A binder at this site on a cyanobacterial (Cyanophyceae) dual specificity protein phosphatase family protein faces a mixed surface. A strand offers backbone hydrogen bonds among arginines and hydrophobic side chains, while a nearby helix presents acids, amides and leucine. The task is to cover the greasy parts without stranding the polar ones.

Target sequence: MRQFRKLFGQTKSREANLPQTDSTTPHDTGDLQHDSHRHHLSWIIPGKLAVGGLPQMGDGAILAREKIKVVLSLCAQSEGTLPEDVVQKFRCLRFILPDSHYILGLQPNQLEQVVELIHTHIQSQQPIYVHCLAGMERSPTACIAYLCLHHDMELWEAINCVKQAHPNARPTEGQVQIIRDLIRQPQSFHNIFSD

Starting nanobody: QVQLVESGGGLVQAGGSLRLSCAASRRTFSIGVMAWFRQAPGKEREFVAKIDWSDGSTTYGDSVKGRFTISRDKGKNTVYLQMDSLKPEDTAVYYCAANLPGLIYFREDDFLYWGQGTQVTVSS

Backbone model:
Amino acid sequence: MRQFRKLFGQTKSREANLPQTDSTTPHDTGDLQHDSHRHHLSWIIPGKLAVGGLPQMGDGAILAREKIKVVLSLCAQSEGTLPEDVVQKFRCLRFILPDSHYILGLQPNQLEQVVELIHTHIQSQQPIYVHCLAGMERSPTACIAYLCLHHDMELWEAINCVKQAHPNARPTEGQVQIIRDLIRQPQSFHNIFSD
Amino acid sequence: QVQLVESGGGLVQAGGSLRLSCAASRRTFSIGVMAWFRQAPGKEREFVAKIDWSDGSTTYGDSVKGRFTISRDKGKNTVYLQMDSLKPEDTAVYYCAANLPGLIYFREDDFLYWGQGTQVTVSS
């Protein structure tokens, strides 16, 4: 019988999505008129790992206020370009994962590489924002896999943790299966740094 | 943690040559790109050369083009910088840097892993 376990307590998205951040600073009135309600930043691990969709122009201020240092894009540039205020303010990296509609779907080694990239930045105390286009499939999948591999969570625990923090998370059955495959057959990437 | 270890630095007369080496601490470390940077006292870090690990393609900074040659030994997970026709302005700490395969960097000088550096001093 397994209990749902929350990392570092406050994994609910409520703290990461505080509405007052938009209305409490008058100089922060840049046009955030923004039916991009599916484009939310959510803390999976407070102060370390955040997830969401493609940043829009002006989101650089939000990411800076949340103390994000690194933006990792899992979508291709053809799906959406990072806005200039984000590219100029943050360390921006891209590791493209296939969209769930592609015939050549997500592979375990791709997911493992993303997980290790996230880990490297967290271990270097650089809070990282991991996003895809809508923040619903690829970036939540990466966060779930990270929790399994580096926080010793069972898959169901990690899924619940991510969905509680980021309610828009909707990894596909195929993506969840890739996480299962990765957990069962750790790749040489885990051993790359140990003798 | 991957460590990059530079060696081969030292004192050399103008017109001389040196060969720098940089090895990843583990033979199984996956390399996408390796590069050399340098930093002279009071100056910003400068790109020197980079090599794509898979196809061996190289890129050089303008100030070293034609004098420096970057190469790799995939079996040893090691990158080399052959520095010929050295000038006093080549005096700097030389840093090795590496990035993973499949990762796209938005800035040309952005690397995940850095060595501690090795001093190169070219006397007039």
């Amino acid at each position: 019988m397994r209990q749902f376990r929350k990392l570092f307590g406050q994994t609910k998205s409520r703290e990461a999505n505080l509405p007052q951040t938009d209305s409490t600073t008058p100089h922060d009135t840049g046009d955030l008129q923004h039916d991009s309600h599916r484009h939310h930043l959510s803390w999976i691990i407070p102060g370390k790992l955040a997830v969401g969709g493609l940043p829009q122009m002006g989101d650089g201020a939000i990411l800076a206020r949340e103390k994000i240092k690194v933006v990792l894009s899992l979508c291709a540039q053809s799906e959406g370009t990072l806005p200039e205020d984000v590219v100029q303010k943050f360390r921006c990296l891209r590791f493209i994962l296939p969209d769930s509609h592609y015939i050549l779907g997500l592979q375990p080694n791709q997911l493992e590489q993303v997980v290790e990239l996230i880990h490297t930045h967290i271990q270097s105390q650089q809070p990282i924002y991991v996003h895809c286009l809508a923040g619903m499939e690829r970036s939540p999948t990466a966060c779930i896999a990270y929790l399994c591999l580096h926080h010793d969570m069972e898959l169901w625990e990690a899924i619940n943790c991510v969905k509680q923090a980021h309610p828009n998370a909707r990894p596909t059955e195929g993506q969840v299966q890739i996480i299962r495959d990765l957990i069962r057959q750790p790749q040489s990437f885990h051993n790359i740094f140990s003798d | 943690q991957v460590q990059l270890v530079e060696s081969g630095g030292g004192l050399v007369q103008a017109g001389g040559s040196l060969r720098l080496s940089c090895a990843a601490s583990r033979r199984t470390f996956s390399i996408g790109v390796m590069a050399w940077f340098r930093q002279a006292p009071g100056k910003e870090r400068e790109f020197v050369a980079k090599i794509d690990w898979s196809d061996g393609s190289t890129t050089y900074g303008d100030s070293v083009k034609g004098r420096f040659t970057i190469s790799r030994d995939k079996g040893k997970n090691t990158v080399y910088l052959q520095m010929d026709s050295l000038k006093p302005e080549d005096t700097a700490v030389y840093y090795c840097a590496a990035n993973l395969p499949g990762l796209i960097y938005f800035r040309e000088d952005d690397f995940l892993y850095w060595g501690q550096g090795t001093q190169v001093t070219v006397s007039s």

Nothing here is measured: all structures and binding outcomes are computed predictions. Numbering is sequential along each chain, rather than following an antibody scheme.

The starting nanobody lays CDR3 along the target's Arg91 to Phe95 strand and reaches target Phe193 with CDR1. Every mutation is in the binder, and each round is built on and compared with the incumbent, the best design so far.

## Round 1

Problem: What does p.Tyr105Val do in CDR3?

Solution: It is predicted to be strongly advantageous and becomes the incumbent. Tyrosine rests against target Leu93, whereas valine only grazes Cys92 and Leu93. The pose shifts, and binder Leu103 leaves target Phe95. Lighter contact does not explain the gain, though a compact, β-branched residue may fit better beside a strand.

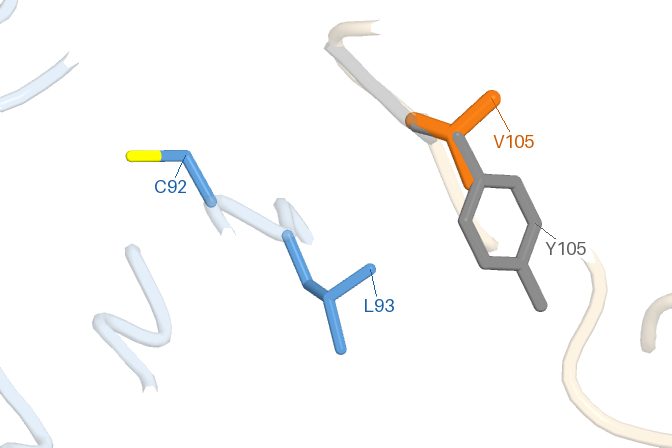
The p.Tyr105Val site with target Cys92 and Leu93, showing the old side chain in gray, the new in orange and target residues in blue. In every panel, a dashed line is a polar contact in that particular model; the text goes by what most predictions agree on, which may be fewer bonds.

## Round 2

Problem: How do p.Thr28Arg and p.Ser30Gly in CDR1 fare with p.Trp53Met in CDR2?

Solution: The set is predicted to be advantageous, and all three are carried forward. None of the old residues holds a steady contact, nor do Gly30 and Met53, but Arg28 forms a salt bridge with target Glu112. The pose moves, binder Phe29 gains target Glu112 and Gln113, and binder Arg107 hydrogen-bonds to the target's Gln88 backbone. Charge pairing is a plausible cause, although this round isolates nothing.

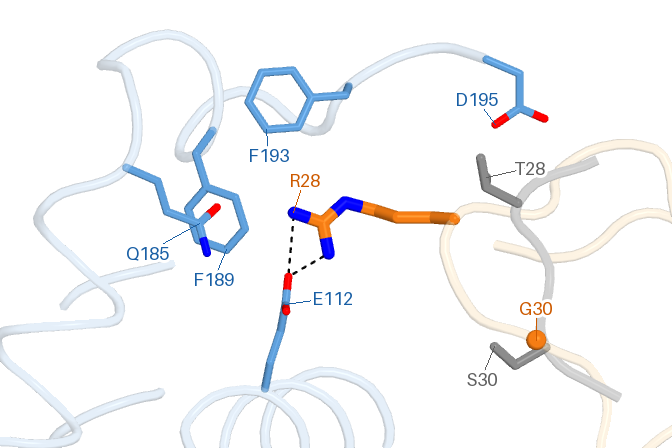
The p.Thr28Arg and p.Ser30Gly sites with target Glu112, Gln185 and Phe193.

## Round 3

Problem: What follows from enlarging a CDR1 ring with p.Phe29Trp?

Solution: The change is predicted to be tolerated, and the incumbent stays. Both rings lie against target Glu112 and Gln113, with tryptophan trading Glu116 for Asn109. Binder Arg28 and Tyr113 gain hydrogen bonds to target Gln185 and Glu116, respectively, without net benefit.

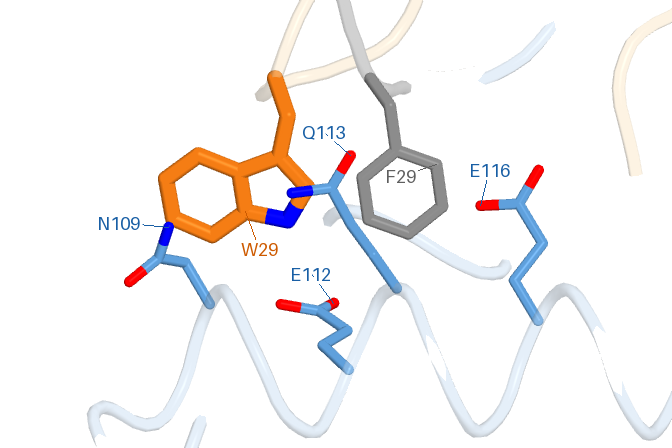
The p.Phe29Trp site with target Asn109, Glu112, Gln113 and Glu116.

## Round 4

Problem: How does CDR3 respond to p.Leu100Ile, p.Leu103Ile and p.Ile104Lys?

Solution: Together they are predicted to be damaging and are dropped. Both isoleucines keep target Leu117, and Ile103 adds Leu93. Lys104 retains the backbone hydrogen bond to target Arg94 but loses isoleucine's packing against Arg94 and Ile96. Placing a positive charge beside arginine may contribute, though the blame cannot be divided.

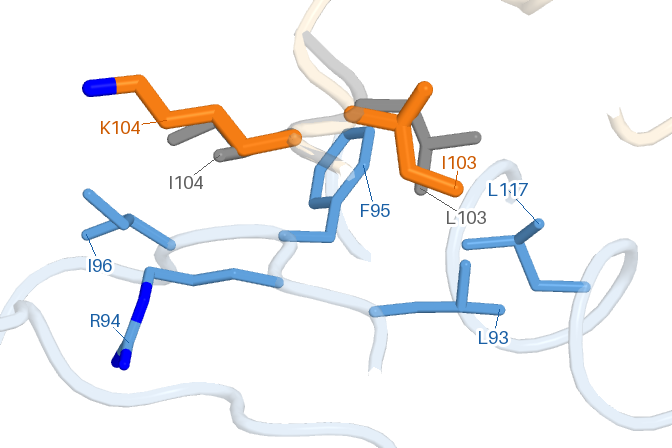
The p.Ile104Lys and p.Leu103Ile sites with target Leu93, Arg94, Ile96 and Leu117.

## Round 5

Problem: What comes of p.Ile104Asn, p.Arg107Gly and p.Leu112Tyr in CDR3?

Solution: This combination is predicted to be severely damaging and yields no reliable binding geometry. In the incumbent, Ile104 covers target Arg94 and Ile96, Arg107 bonds to the backbone of Val87 and Gln88, and Leu112 meets Leu117. Added polarity at the packing sites or loss of the arginine could be responsible.

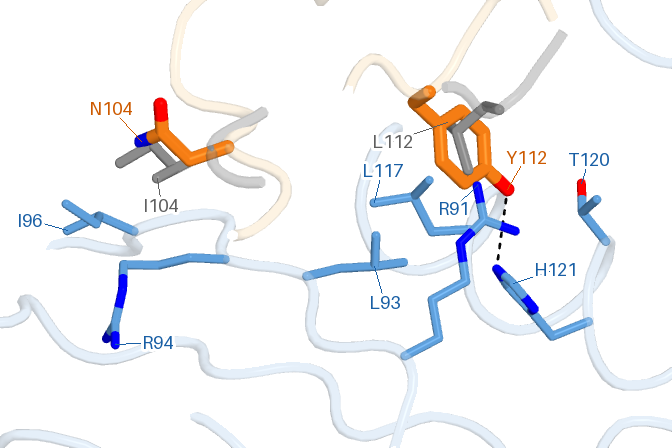
The p.Leu112Tyr and p.Ile104Asn sites with target Arg94, Ile96 and Leu117.

## Round 6

Problem: What happens when p.Val105Tyr restores the original residue?

Solution: The reversion is predicted to be strongly damaging, so valine stays. Tyrosine regains its contact with target Leu93, and binder Phe106 gains a backbone hydrogen bond to Cys92, but binder Ile104 loses Ile96. The ring may disturb how its neighbours sit. Valine is now preferred in two backgrounds.

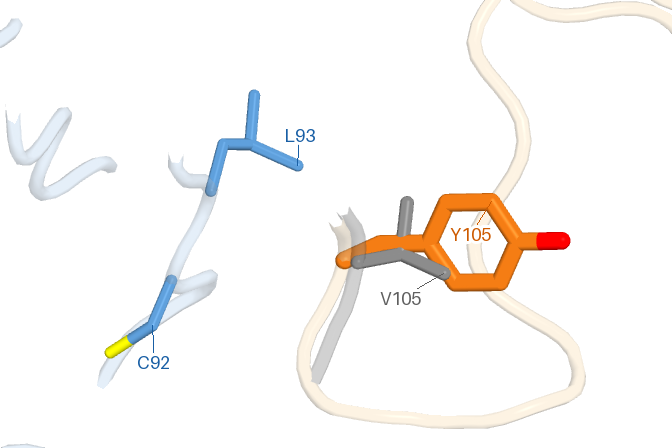
The p.Val105Tyr site with target Cys92 and Leu93.

## Round 7

Problem: What is the effect of p.Arg26Tyr in CDR1 with p.Gly102Tyr and p.Leu103Gln in CDR3?

Solution: The trio is predicted to be severely damaging, and the variant cannot be placed with confidence. The incumbent's Arg26 has no steady partner, Gly102 skims target Arg94 and Phe95, and Leu103 rests on Leu117. A ring may crowd the strand, and an amide may suit leucine poorly.

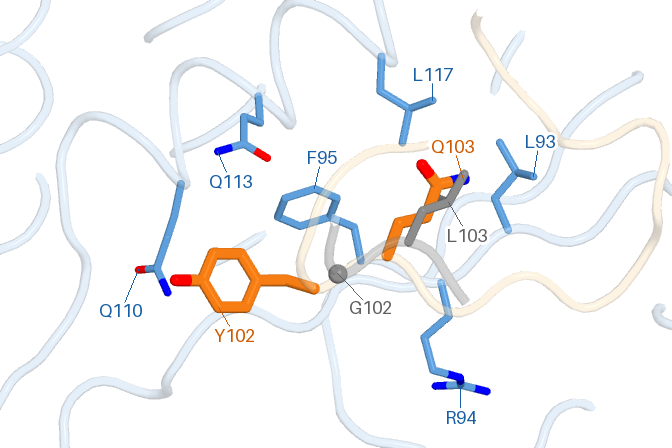
The p.Gly102Tyr and p.Leu103Gln sites with target Arg94, Phe95 and Leu117.

## Round 8

Problem: What does a hydroxyl from p.Phe106Tyr change in CDR3?

Solution: It is predicted to be tolerated, leaving the incumbent in place. Phenylalanine nestles among target Leu82, Val87, Cys92, Leu93 and Arg94. Tyrosine keeps the first three and hydrogen-bonds to Arg94, while the pose shifts and binder Arg107 releases target Gln88. Gains and losses appear to cancel.

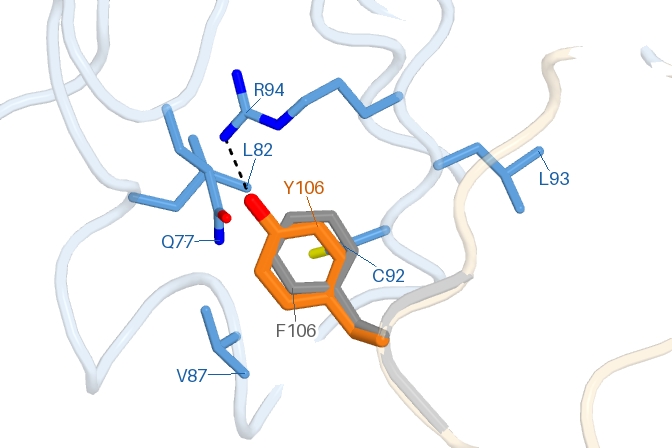
The p.Phe106Tyr site with target Leu82, Val87, Cys92 and Arg94.

## Round 9

Problem: How do p.Arg27Gln and p.Phe29Ile in CDR1 combine with p.Ile104Thr in CDR3?

Solution: They are predicted to be damaging and are not kept. Neither residue at 27 has a steady contact, and Ile29 preserves phenylalanine's partners on the helix. Thr104 still holds target Arg94 but gives up Ile96. That lost hydrophobic contact may matter, despite gains elsewhere, such as binder Leu100 reaching target Glu116.

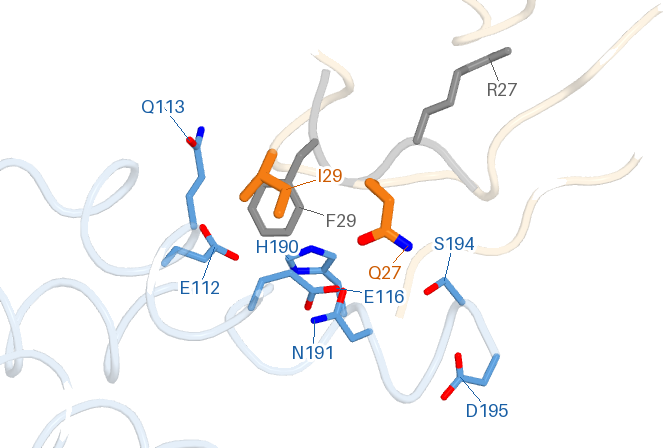
The p.Phe29Ile and p.Arg27Gln sites with target Glu112, Gln113 and Glu116.

## Round 10

Problem: What do p.Gly102Arg, p.Leu103Phe and p.Leu112Phe do to CDR3?

Solution: The group is predicted to be severely damaging, with no trustworthy complex to inspect. The incumbent's Gly102 lies close to the target strand, and both leucines contact target Leu117. Every replacement is larger, so crowding is a reasonable guess.

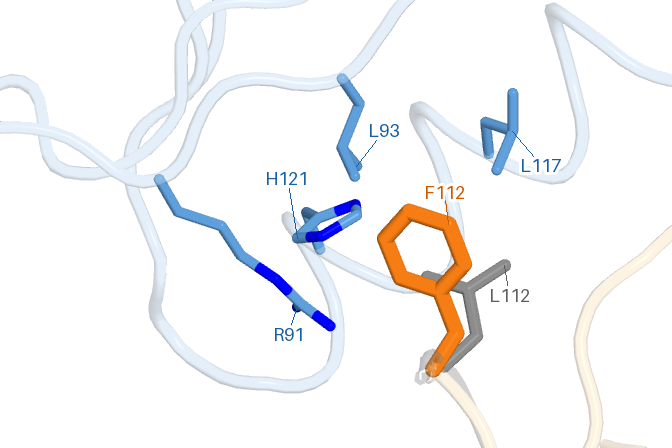
The p.Leu112Phe variant laid onto the earlier design's pose, with target Leu93, Leu117 and His121.

## Round 11

Problem: How does p.Phe111Tyr fare in CDR3?

Solution: Tyrosine is predicted to be tolerated, and the incumbent stands. Although the pose shifts, either residue hydrogen-bonds to target Arg91 through its own backbone, which probably makes the hydroxyl unimportant.

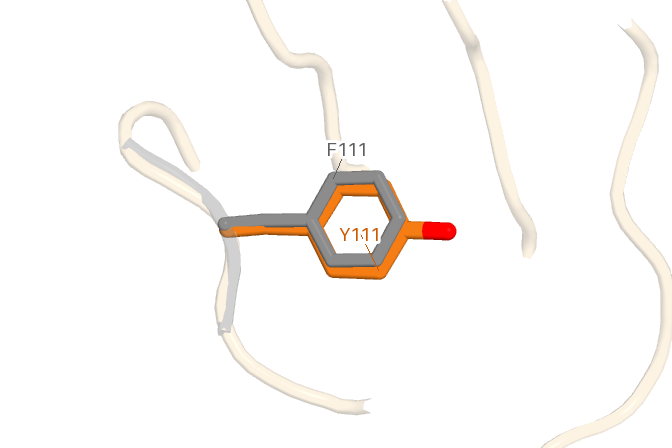
The p.Phe111Tyr site, with no target residue close enough to draw.

## Round 12

Problem: What follows when p.Phe29Leu removes a CDR1 ring?

Solution: Leucine is predicted to be advantageous and joins the incumbent. It keeps target Glu112 and Gln113 and exchanges Glu116 for Asn109. Tryptophan does the same without benefit, so the explanation may lie nearby: binder Arg27 now hydrogen-bonds to Gln113 and forms a salt bridge with Glu116, which binder Leu100 also reaches. Leucine's shape may allow these contacts, outweighing binder Arg107's lost bond to target Gln88.

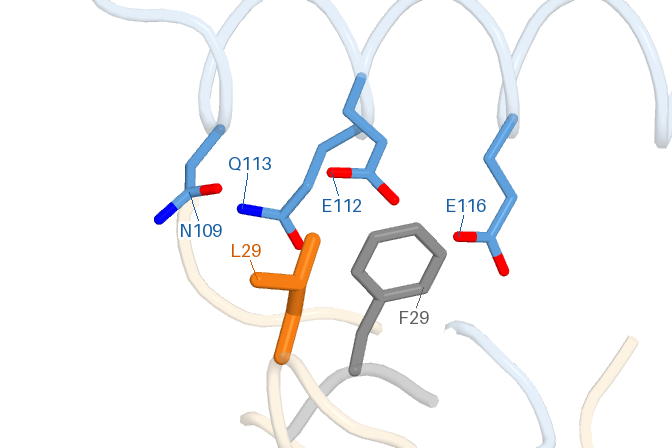
The p.Phe29Leu site with target Asn109, Glu112, Gln113 and Glu116.

## Round 13

Problem: What results from p.Arg26Pro in CDR1 with p.Leu103Tyr and p.Arg107Lys in CDR3?

Solution: These are predicted to be severely damaging, leaving the binding mode uncertain. In this incumbent, Arg26 pairs with target Asp195, Leu103 contacts Leu93 and Leu117, and Arg107 bonds to the backbone of Val87 and Phe90. Proline removes a charge, tyrosine adds bulk and lysine lacks arginine's branched donor group; any could contribute.

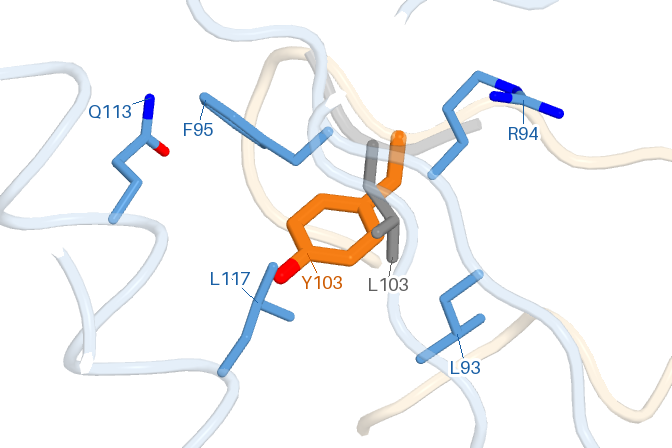
The p.Leu103Tyr variant laid onto the earlier design's pose, with target Leu93 and Leu117.

## Round 14

Problem: How do the CDR1 reversions p.Arg28Thr and p.Gly30Ser fare alongside p.Phe106Tyr?

Solution: The set is predicted to be strongly damaging and is discarded. Thr28 loses the salt bridge to target Glu112, Ser30 merely brushes Gln113, and Tyr106 again hydrogen-bonds to Arg94. Binder Arg27 loses target Gln113 and Glu116, and binder Leu29 loses Asn109. Since Tyr106 is tolerated in an earlier background, suspicion falls on CDR1.

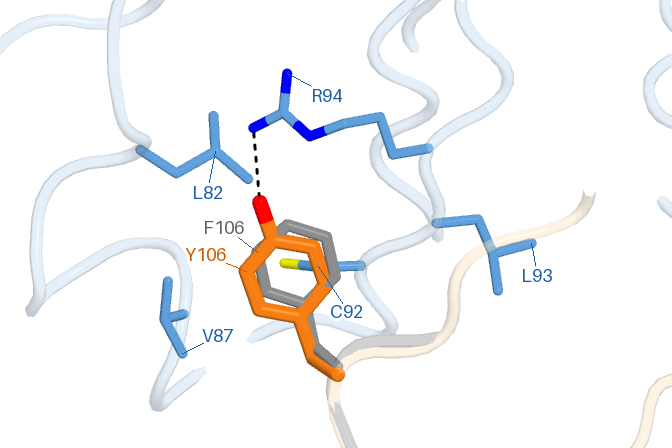
The p.Phe106Tyr site with target Leu82, Val87, Cys92 and Arg94.

## Round 15

Problem: What does p.Arg28Ile do on its own?

Solution: This single mutation is predicted to be strongly damaging, so arginine stays. The salt bridge to target Glu112 gives way to a faint contact with Ile192. Binder Arg27 loses target Gln113, and binder Leu29 slips from Asn109 toward Glu116. This isolates Arg28 and suggests that its charge pairing helps position the loop.

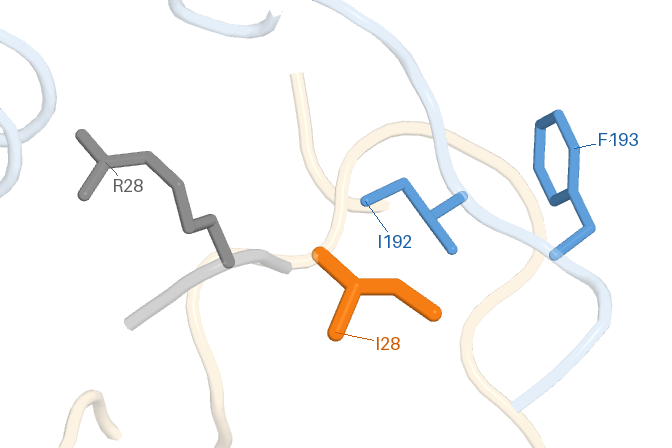
The p.Arg28Ile site with the old binder laid onto the new pose, showing target Ile192 and Phe193.

## Round 16

Problem: What happens with p.Arg28Thr and p.Leu29Phe in CDR1 plus p.Ile104Thr in CDR3?

Solution: The combination is predicted to be strongly damaging, and the incumbent remains. Thr28 only grazes target Glu112 and Phe189, Phe29 trades Asn109 for Glu116, and Thr104 keeps just its backbone bond to Arg94. Binder Arg27, Leu100 and Tyr113 also shed helix contacts. The missing salt bridge fits earlier results, but all three mutations may contribute.

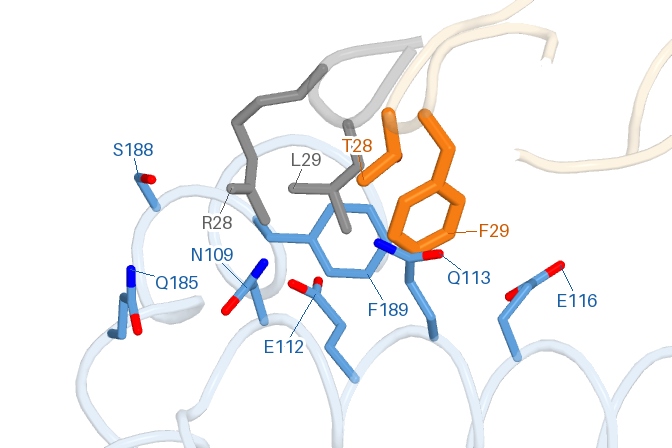
The p.Leu29Phe and p.Arg28Thr sites with target Asn109, Glu112, Glu116 and Phe189.

## What this target wants

The best design comes from round 12 and carries p.Thr28Arg, p.Phe29Leu, p.Ser30Gly, p.Trp53Met and p.Tyr105Val. It is predicted to be far better than the start, with a confidently modelled interface.

Final nanobody: QVQLVESGGGLVQAGGSLRLSCAASRRRLGIGVMAWFRQAPGKEREFVAKIDMSDGSTTYGDSVKGRFTISRDKGKNTVYLQMDSLKPEDTAVYYCAANLPGLIVFREDDFLYWGQGTQVTVSS

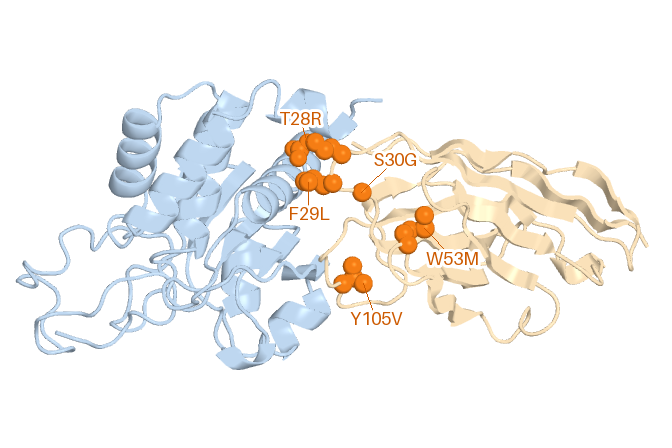
The whole final complex, with the target pale blue, the binder pale orange and side chains that differ from the start as orange spheres.

In CDR1, the predictions favor positive charge facing the target's acids. Binder Arg28 against Glu112 has the firmest support, while Arg27 pairs with Glu116 and Arg26 with Asp195. At binder position 29, leucine is preferred to phenylalanine. Gly30 and Met53 have no demonstrated individual benefit.

In CDR3, they favor compact valine at 105 and accept phenylalanine or tyrosine at 106, beside target Leu82 and Val87, and at 111. Binder Ile104 combines backbone pairing to target Arg94 with hydrophobic contact to Ile96, and leucines 100, 103 and 112 gather around target Leu117. Binder Arg107 bonds to target backbone, Asp110 pairs with target Arg91, and Tyr113 bonds to target Glu116 and Thr120.

The predictions argue most directly against tyrosine at binder position 105 and against losing Arg28. Polar residues at 104, bulk at 102, and rings at 103 or 112 also look unfavorable, though that evidence comes only from combined mutations.